How can a small helical binder hold a surface that mixes exposed hydrophobic side chains, clustered acids and open backbone groups? It must cover the first, avoid repelling the second and hydrogen-bond to the third. The target here is a DUF4440 domain-containing protein from Vibrio.

Target sequence: MTNLDLEKLIIEKELSLLTFEVRHSESALKSLLSSEFLEVGASGDYFGLPEVLNELPIQNNWKCHAQDFEFRKLDENIAQLIFRAHITTRDNVVGAYSRRTSIWRLEVDGWKMVYHQGTKVDKFELKP

Starting binder, a 63-residue minibinder: MSAAQRVAAEFMQERRFRRFERRWARRRARRTGQPEDSPLTDDEIYDLLDQYLADAGFSGAGR

In silico complex, binder last:
């Protein structure tokens, strides 16, 4: 698999995690998140896969737009993805702007996210 | 009920949002000197929601 092929695969997996279909499915989440998954939120919230599976979303009234992906292959089995995201509810047109990083690791069952961190940023121009 | 209040009420069905809202309310009370259960203005509700979405908005499960 070329680095470009890996980049496309990792971006596709990241984008699937943005969908409500994946985010409220325990089996889909386990296929994409490592058992060692850890996240640090913009407010300092810190949690892993058990919290994710115990806190599945119910509401499908928000949207996430991801853009400006940057891919770094850190090792044969470790990749990093960095991007900017804008998340809104149906009724809040301002929404939240952030820069995100994810670390993906090749495990026995495929590539899984082992780390995610978001940081709030100033508003940026949204692209198609 | 305002549009802000309706949206917040929908998110209160989610365990993760309830946990976040409690932490946010404690920070607000410390900052303002008001009780944790003081009513929120619509602007405060949208600020809470924006902070929640930025914080939770990209975990593999917290979006």

Every structure and effect below comes from computation, and none is measured. Edits are always in the binder, and the target's residues are marked as such.

## Candidate 1

Problem: F20 in helix 2 rests on target S43, and the backbone of A54 in helix 3 hydrogen-bonds to target R100. Do F20W and A54E reduce predicted binding?

Solution: Yes, they reduce it. No reliable complex emerges. Both side chains grow, so crowding is possible, but neither can be singled out.

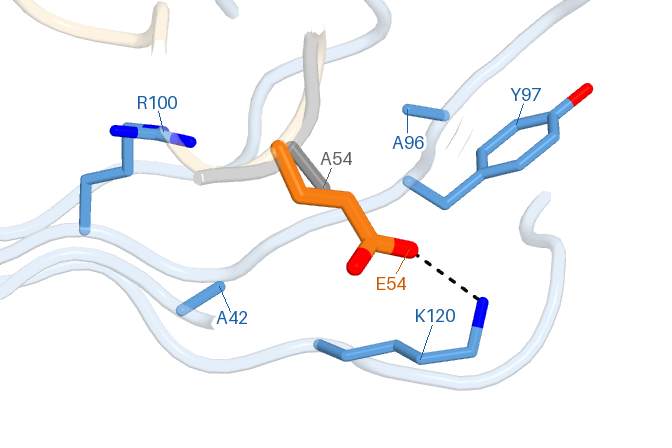
A54E near target A42, R100 and K120, with the old side chain gray, the new one orange and target residues blue. Dashes in these pictures mark polar contacts in a single prediction; the description keeps to bonds found in a majority of the models.

## Candidate 2

Problem: A25 in helix 2 has no lasting target contact. Does A25R gain or lose predicted affinity?

Solution: It gains a great deal and becomes the working design. R25 also stays off the target, while binder Y46 and L49 now pack against target V94. The effect is presumably indirect.

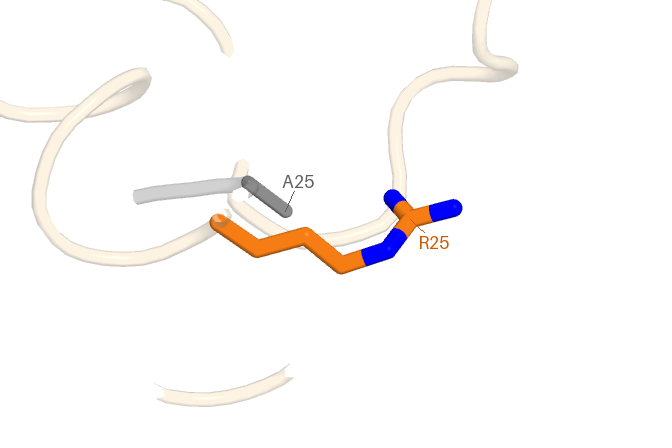
A25R, with no target residue near enough to draw.

## Candidate 3

Problem: Loop residue E14 lies against target P57 and I58 and hydrogen-bonds to the target's 58–59 backbone. In helix 2, R15 hydrogen-bonds to target N54, and R19 pairs with target E55. After E14D, R15K and R19W, is the binder predicted to attach better?

Solution: No, less well. K15 pairs with target E55, but W19 only grazes it, and D14 slips off target P57. Either loss could matter.

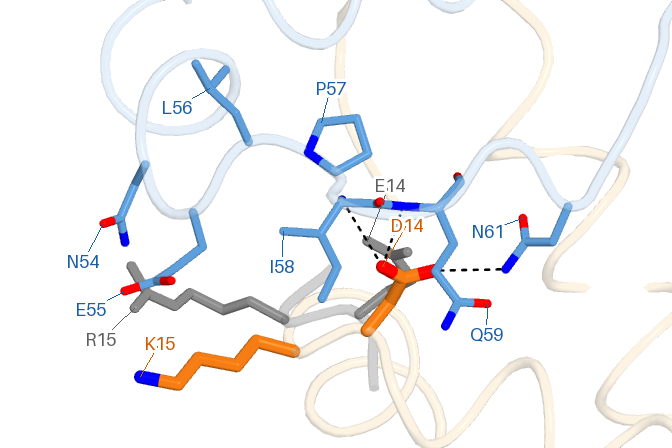
E14D and R15K beside target N54, E55 and P57 to Q59.

## Candidate 4

Problem: E10 in helix 1 only brushes target Q59 and N61. Is E10M predicted to outperform the working design?

Solution: No, it underperforms badly. M10 packs against target N61 and D91, while binder L49 leaves target V94. These shifts do not readily explain so large a drop.

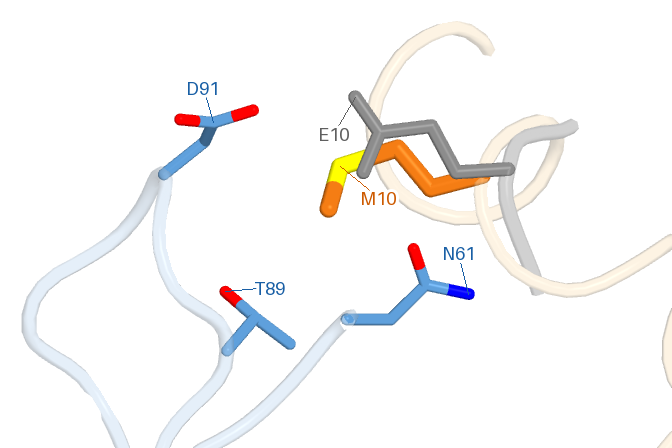
E10M near target N61, T89 and D91.

## Candidate 5

Problem: E14 holds the target's 57–59 loop, and R27 in helix 2 skims target S43. Do E14T and R27L reduce predicted binding?

Solution: Yes, sharply. Neither new residue keeps a contact, and the binder shifts. Threonine is probably too short to replace glutamate's backbone hydrogen bonds, though R27L may contribute.

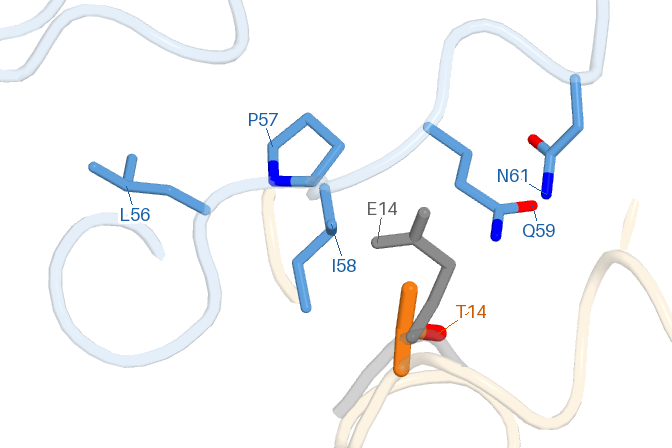
E14T beside target P57, I58 and Q59.

## Candidate 6

Problem: A54 touches target K120, and its backbone bonds to target R100. Does A54Y gain or lose predicted affinity?

Solution: It loses affinity. The ring adds packing on target A42, A96 and Y97, but binder D50 loses its salt bridge to target K120, and F20 leaves target S43. The bulk seems to displace other contacts.

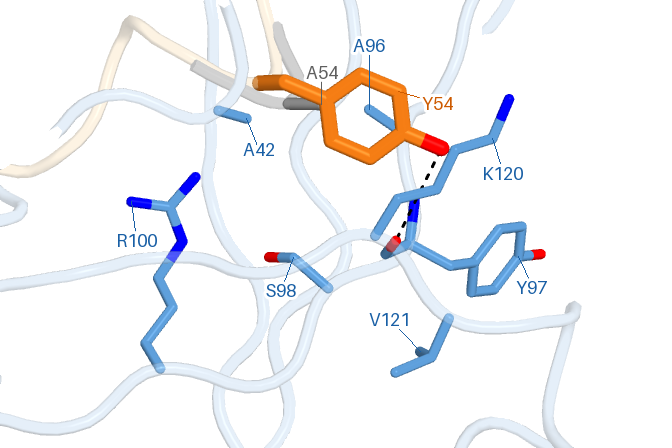
A54Y among target A42, A96, Y97, R100 and K120.

## Candidate 7

Problem: D50 in helix 3 pairs with target K120, and loop residue F58 sits against target L17, F37, M113 and H116. After D50S and F58I, is the binder predicted to attach better?

Solution: Yes, and both edits are kept. S50 hydrogen-bonds to target K120 and the backbone of target G95, while I58 retains most of the hydrophobic contacts. Smaller side chains may seat helix 3 more closely, but the credit cannot be divided.

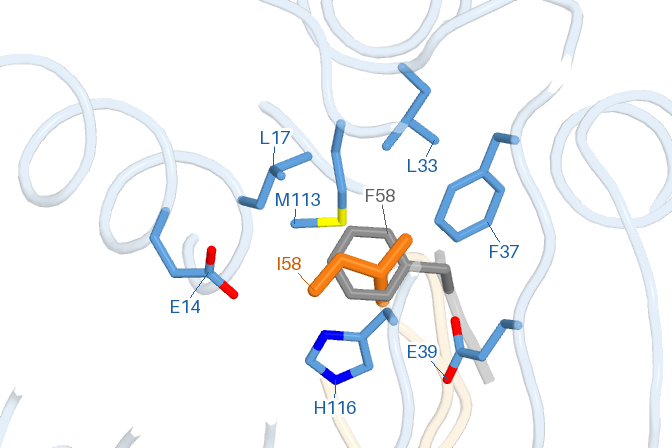
F58I among target L17, F37, M113 and H116.

## Candidate 8

Problem: W24 in helix 2 has no stable contact. D55 in helix 3 hydrogen-bonds to target A42 and S43, close to target D45, and loop residue S59 touches target V52. Is the W24F, D55N, S59G variant predicted to outperform the working design?

Solution: Yes, and all three carry forward. N55 keeps the hydrogen bonds without placing acid beside acid, the G59 backbone bonds to target E39, and F24 remains off the target. Relieved repulsion is a plausible cause, though not tested alone.

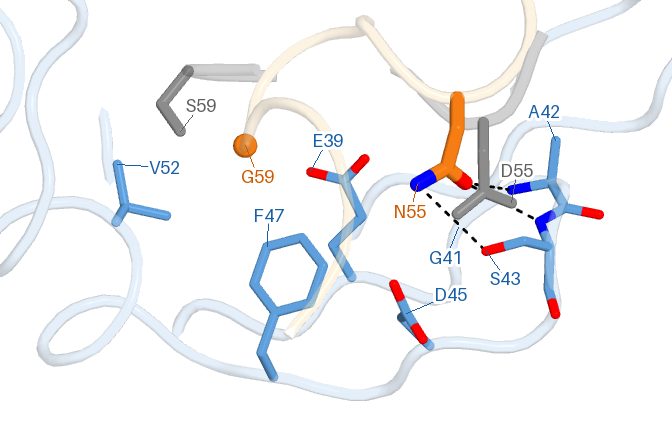
D55N and S59G near target E39, A42, S43, D45 and V52.

## Candidate 9

Problem: E10 grazes target Q59 and N61, R19 pairs with target E55, and terminal R63 contacts target D45, F47 and E51. Do E10Q, R19D and R63Q reduce predicted binding?

Solution: Yes, they reduce it. Q10 gains a backbone bond to target N61, but D19 faces target E55 with like charge, and Q63 retains only target F47. This acidic patch probably prefers the arginines.

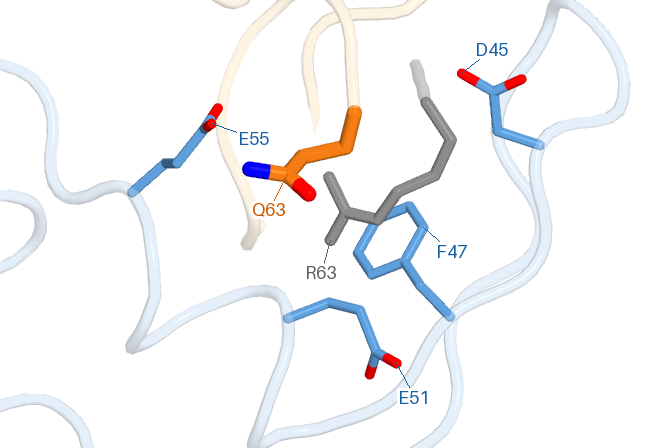
R63Q near target D45, F47 and E51, with the old binder overlaid on the new pose.

## Candidate 10

Problem: E14 packs along target P57, I58 and Q59 and bonds to that loop's backbone. Does E14D alone gain or lose predicted affinity?

Solution: It loses affinity. D14 keeps the backbone bonds and adds one to target N61, but stops packing on target P57 and I58. Glutamate's extra methylene apparently lets it pack and bond at once.

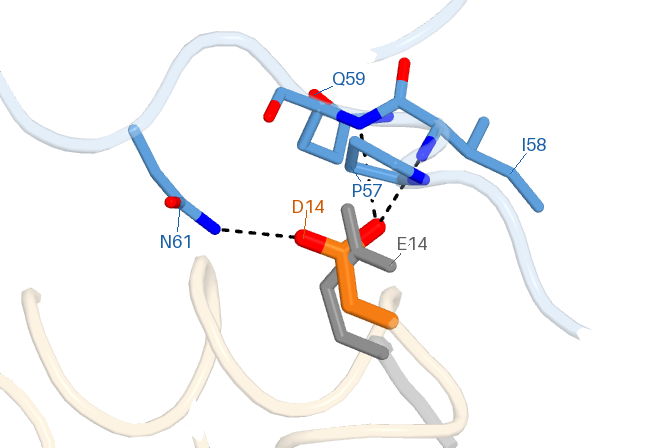
E14D beside target P57, I58, Q59 and N61.

## Candidate 11

Problem: A3 in helix 1 touches target V93. After A3P, is the binder predicted to attach better?

Solution: No, about as before, so A3 stays. P3 makes the same contact, and proline is often tolerated in a helix's first turn.

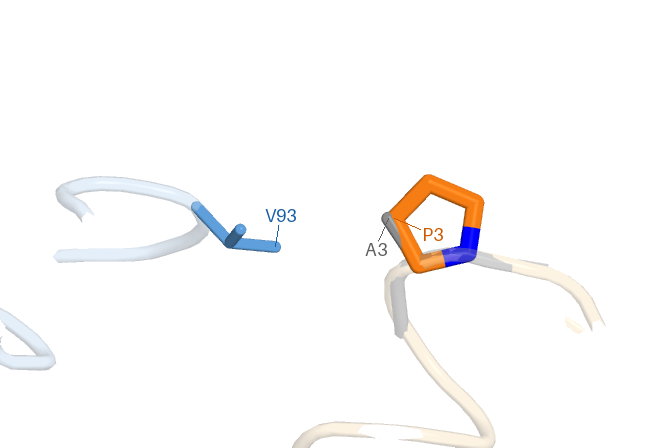
A3P beside target V93.

## Candidate 12

Problem: R16 in helix 2 hydrogen-bonds to the backbone of target V52 and E55. In helix 3, L49 rests on target V94 and A56 on target W62. Is the R16I, L49Q, A56L variant predicted to outperform the working design?

Solution: No, it falls far short, with no trustworthy placement. Polar glutamine may suit the valine contact poorly, and branched isoleucine may strain helix 2, but neither idea is tested separately.

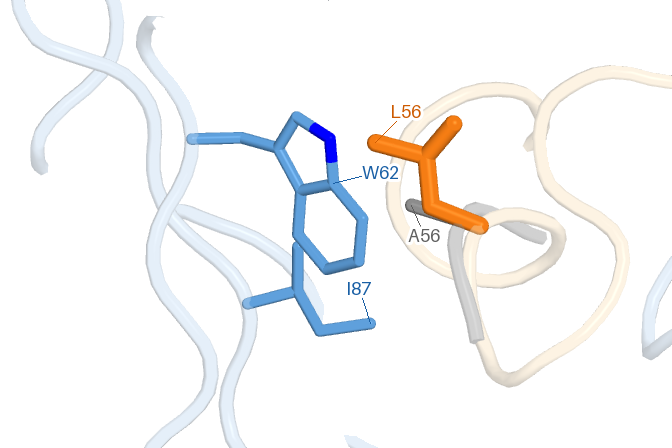
A56L near target W62 and I87.

## Candidate 13

Problem: Q51 in helix 3 has no persistent target contact. Does Q51D reduce predicted binding?

Solution: No, binding holds, and the edit is not adopted. D51 forms a salt bridge with target K120, which may only repay the cost of shedding water.

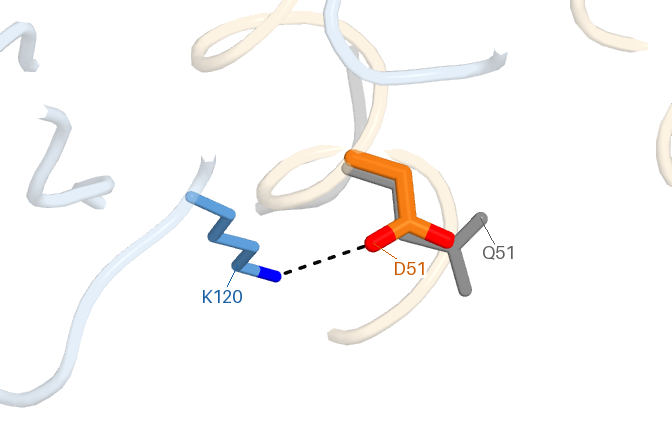
Q51D beside target K120.

## Candidate 14

Problem: Q13 in helix 1 hydrogen-bonds to target Q59, R16 bonds to the target's backbone at V52 and E55, and A56 touches target W62. Does the Q13R, R16A, A56L variant gain or lose predicted affinity?

Solution: Neither, so the working design stands. R13 keeps target Q59, A16 still touches target E55, and L56 also reaches target I87. Leucine evidently can fit, which points to R16I or L49Q in candidate 12.

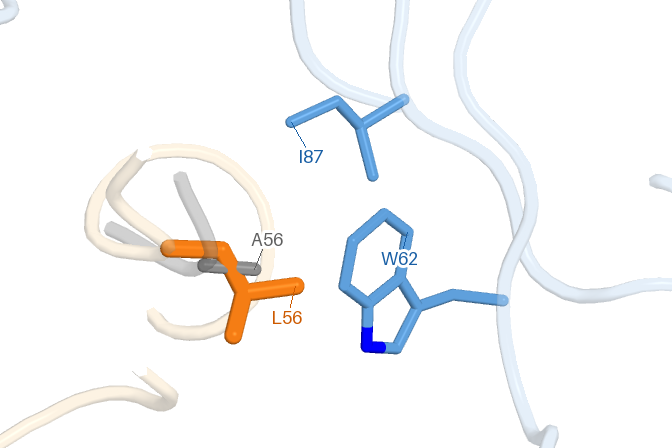
A56L against target W62 and I87.

## Candidate 15

Problem: E14 holds the target's 57–59 loop, L49 covers target V94, and R63 lies on target F47 and E51. After E14K, L49M and R63S, is the binder predicted to attach better?

Solution: No, far less well, and its position is uncertain. Lysine cannot accept hydrogen bonds from backbone amides as glutamate does, making E14K a likely, though unisolated, cause.

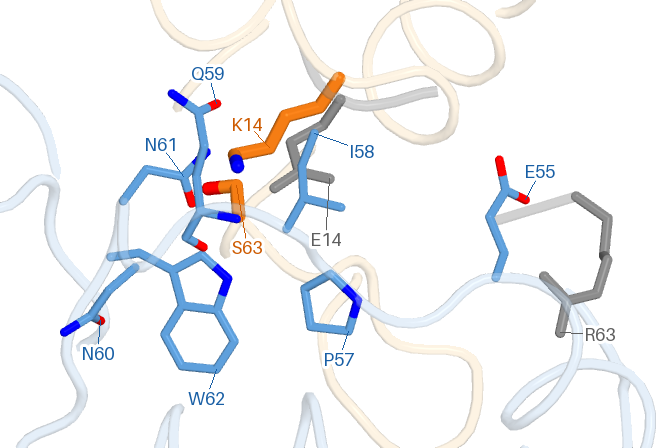
R63S and E14K overlaid on the earlier pose, with target E55 and P57 to W62.

## Candidate 16

Problem: A3 touches target V93, E10 skims target Q59 and N61, and R16 bonds to the target's backbone. Is the A3L, E10I, R16S variant predicted to outperform the working design?

Solution: No, they perform alike, and nothing is kept. L3 and I10 mirror the old contacts, while S16 hardly reaches target E55. R16's hydrogen bonds appear dispensable, and hydrophobicity alone seems not to explain the E10M result.

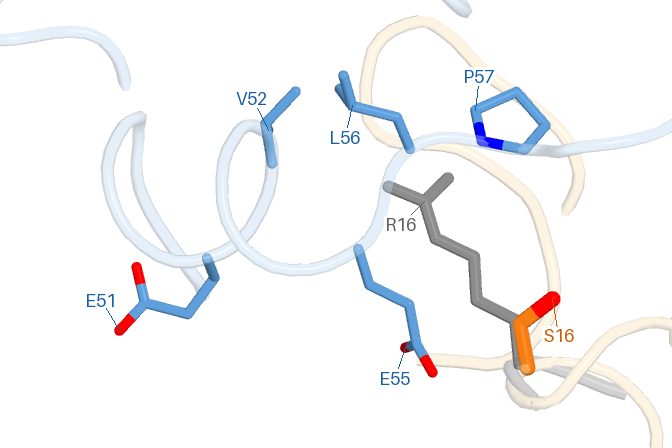
R16S near target V52 and E55.

## Candidate 17

Problem: E10 lightly touches target Q59 and N61, and R19 forms a salt bridge with target E55. Do E10G and R19K reduce predicted binding?

Solution: Yes, greatly, leaving no dependable complex. Glycine may loosen helix 1, or lysine may not reproduce arginine's pairing.

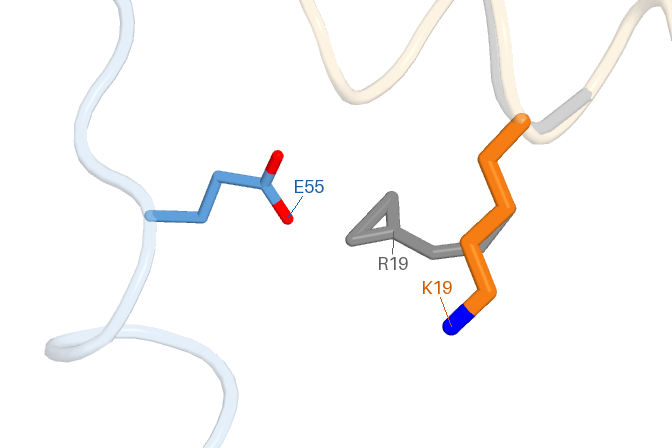
R19K beside target E55, overlaid on the earlier pose.

## Candidate 18

Problem: Q13 packs on and hydrogen-bonds to target Q59. Does Q13R alone gain or lose predicted affinity?

Solution: Neither, so Q13 stays. R13 makes the same contacts, suggesting that either long polar side chain serves.

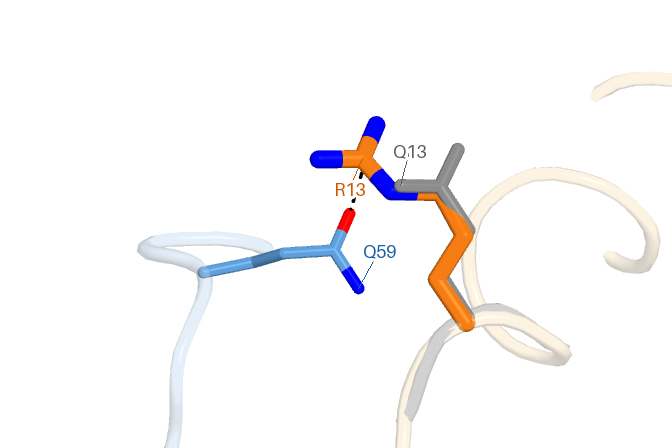
Q13R beside target Q59.

## What the target wants

The best design is candidate 8, carrying W24F, A25R, D50S, D55N, F58I and S59G. It is predicted to bind far better than the start, with a confidently modelled interface.

Final binder: MSAAQRVAAEFMQERRFRRFERRFRRRRARRTGQPEDSPLTDDEIYDLLSQYLANAGIGGAGR

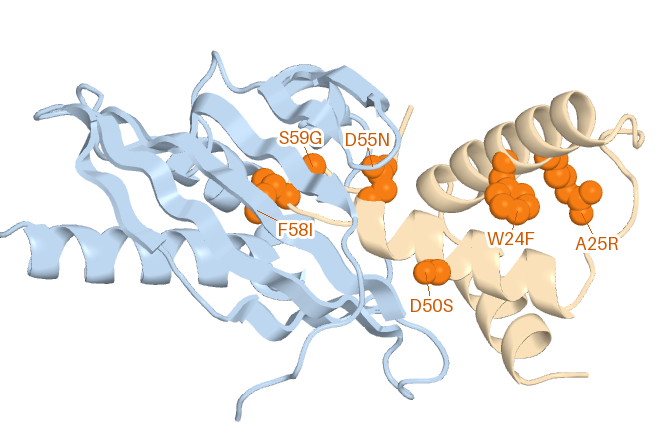
The final complex, target pale blue and binder pale orange, with changed side chains as orange spheres.

The predictions favor glutamate at binder position 14, long enough to pack on the target's 57–59 loop while bonding to its backbone. They favor arginines at 19 and 63 facing the target's acids, although these are only changed alongside other edits. Hydrophobic L49 and L53 cover the region around target V94, and I58 fills the patch at target L17 and M113.

Around helix 3, the favored set is small or neutral: serine at 50, alanine at 54, asparagine at 55 and glycine at 59. Arginine at 25 helps without touching the target. Positions 3, 13, 51 and 56 tolerate the replacements tried, and 16 accepts alanine or serine.

The predictions argue against shortening E14, adding bulk at 54, using methionine at 10 and, less certainly, placing acids beside target D45 or E55. Extra contacts alone do not ensure better predicted binding.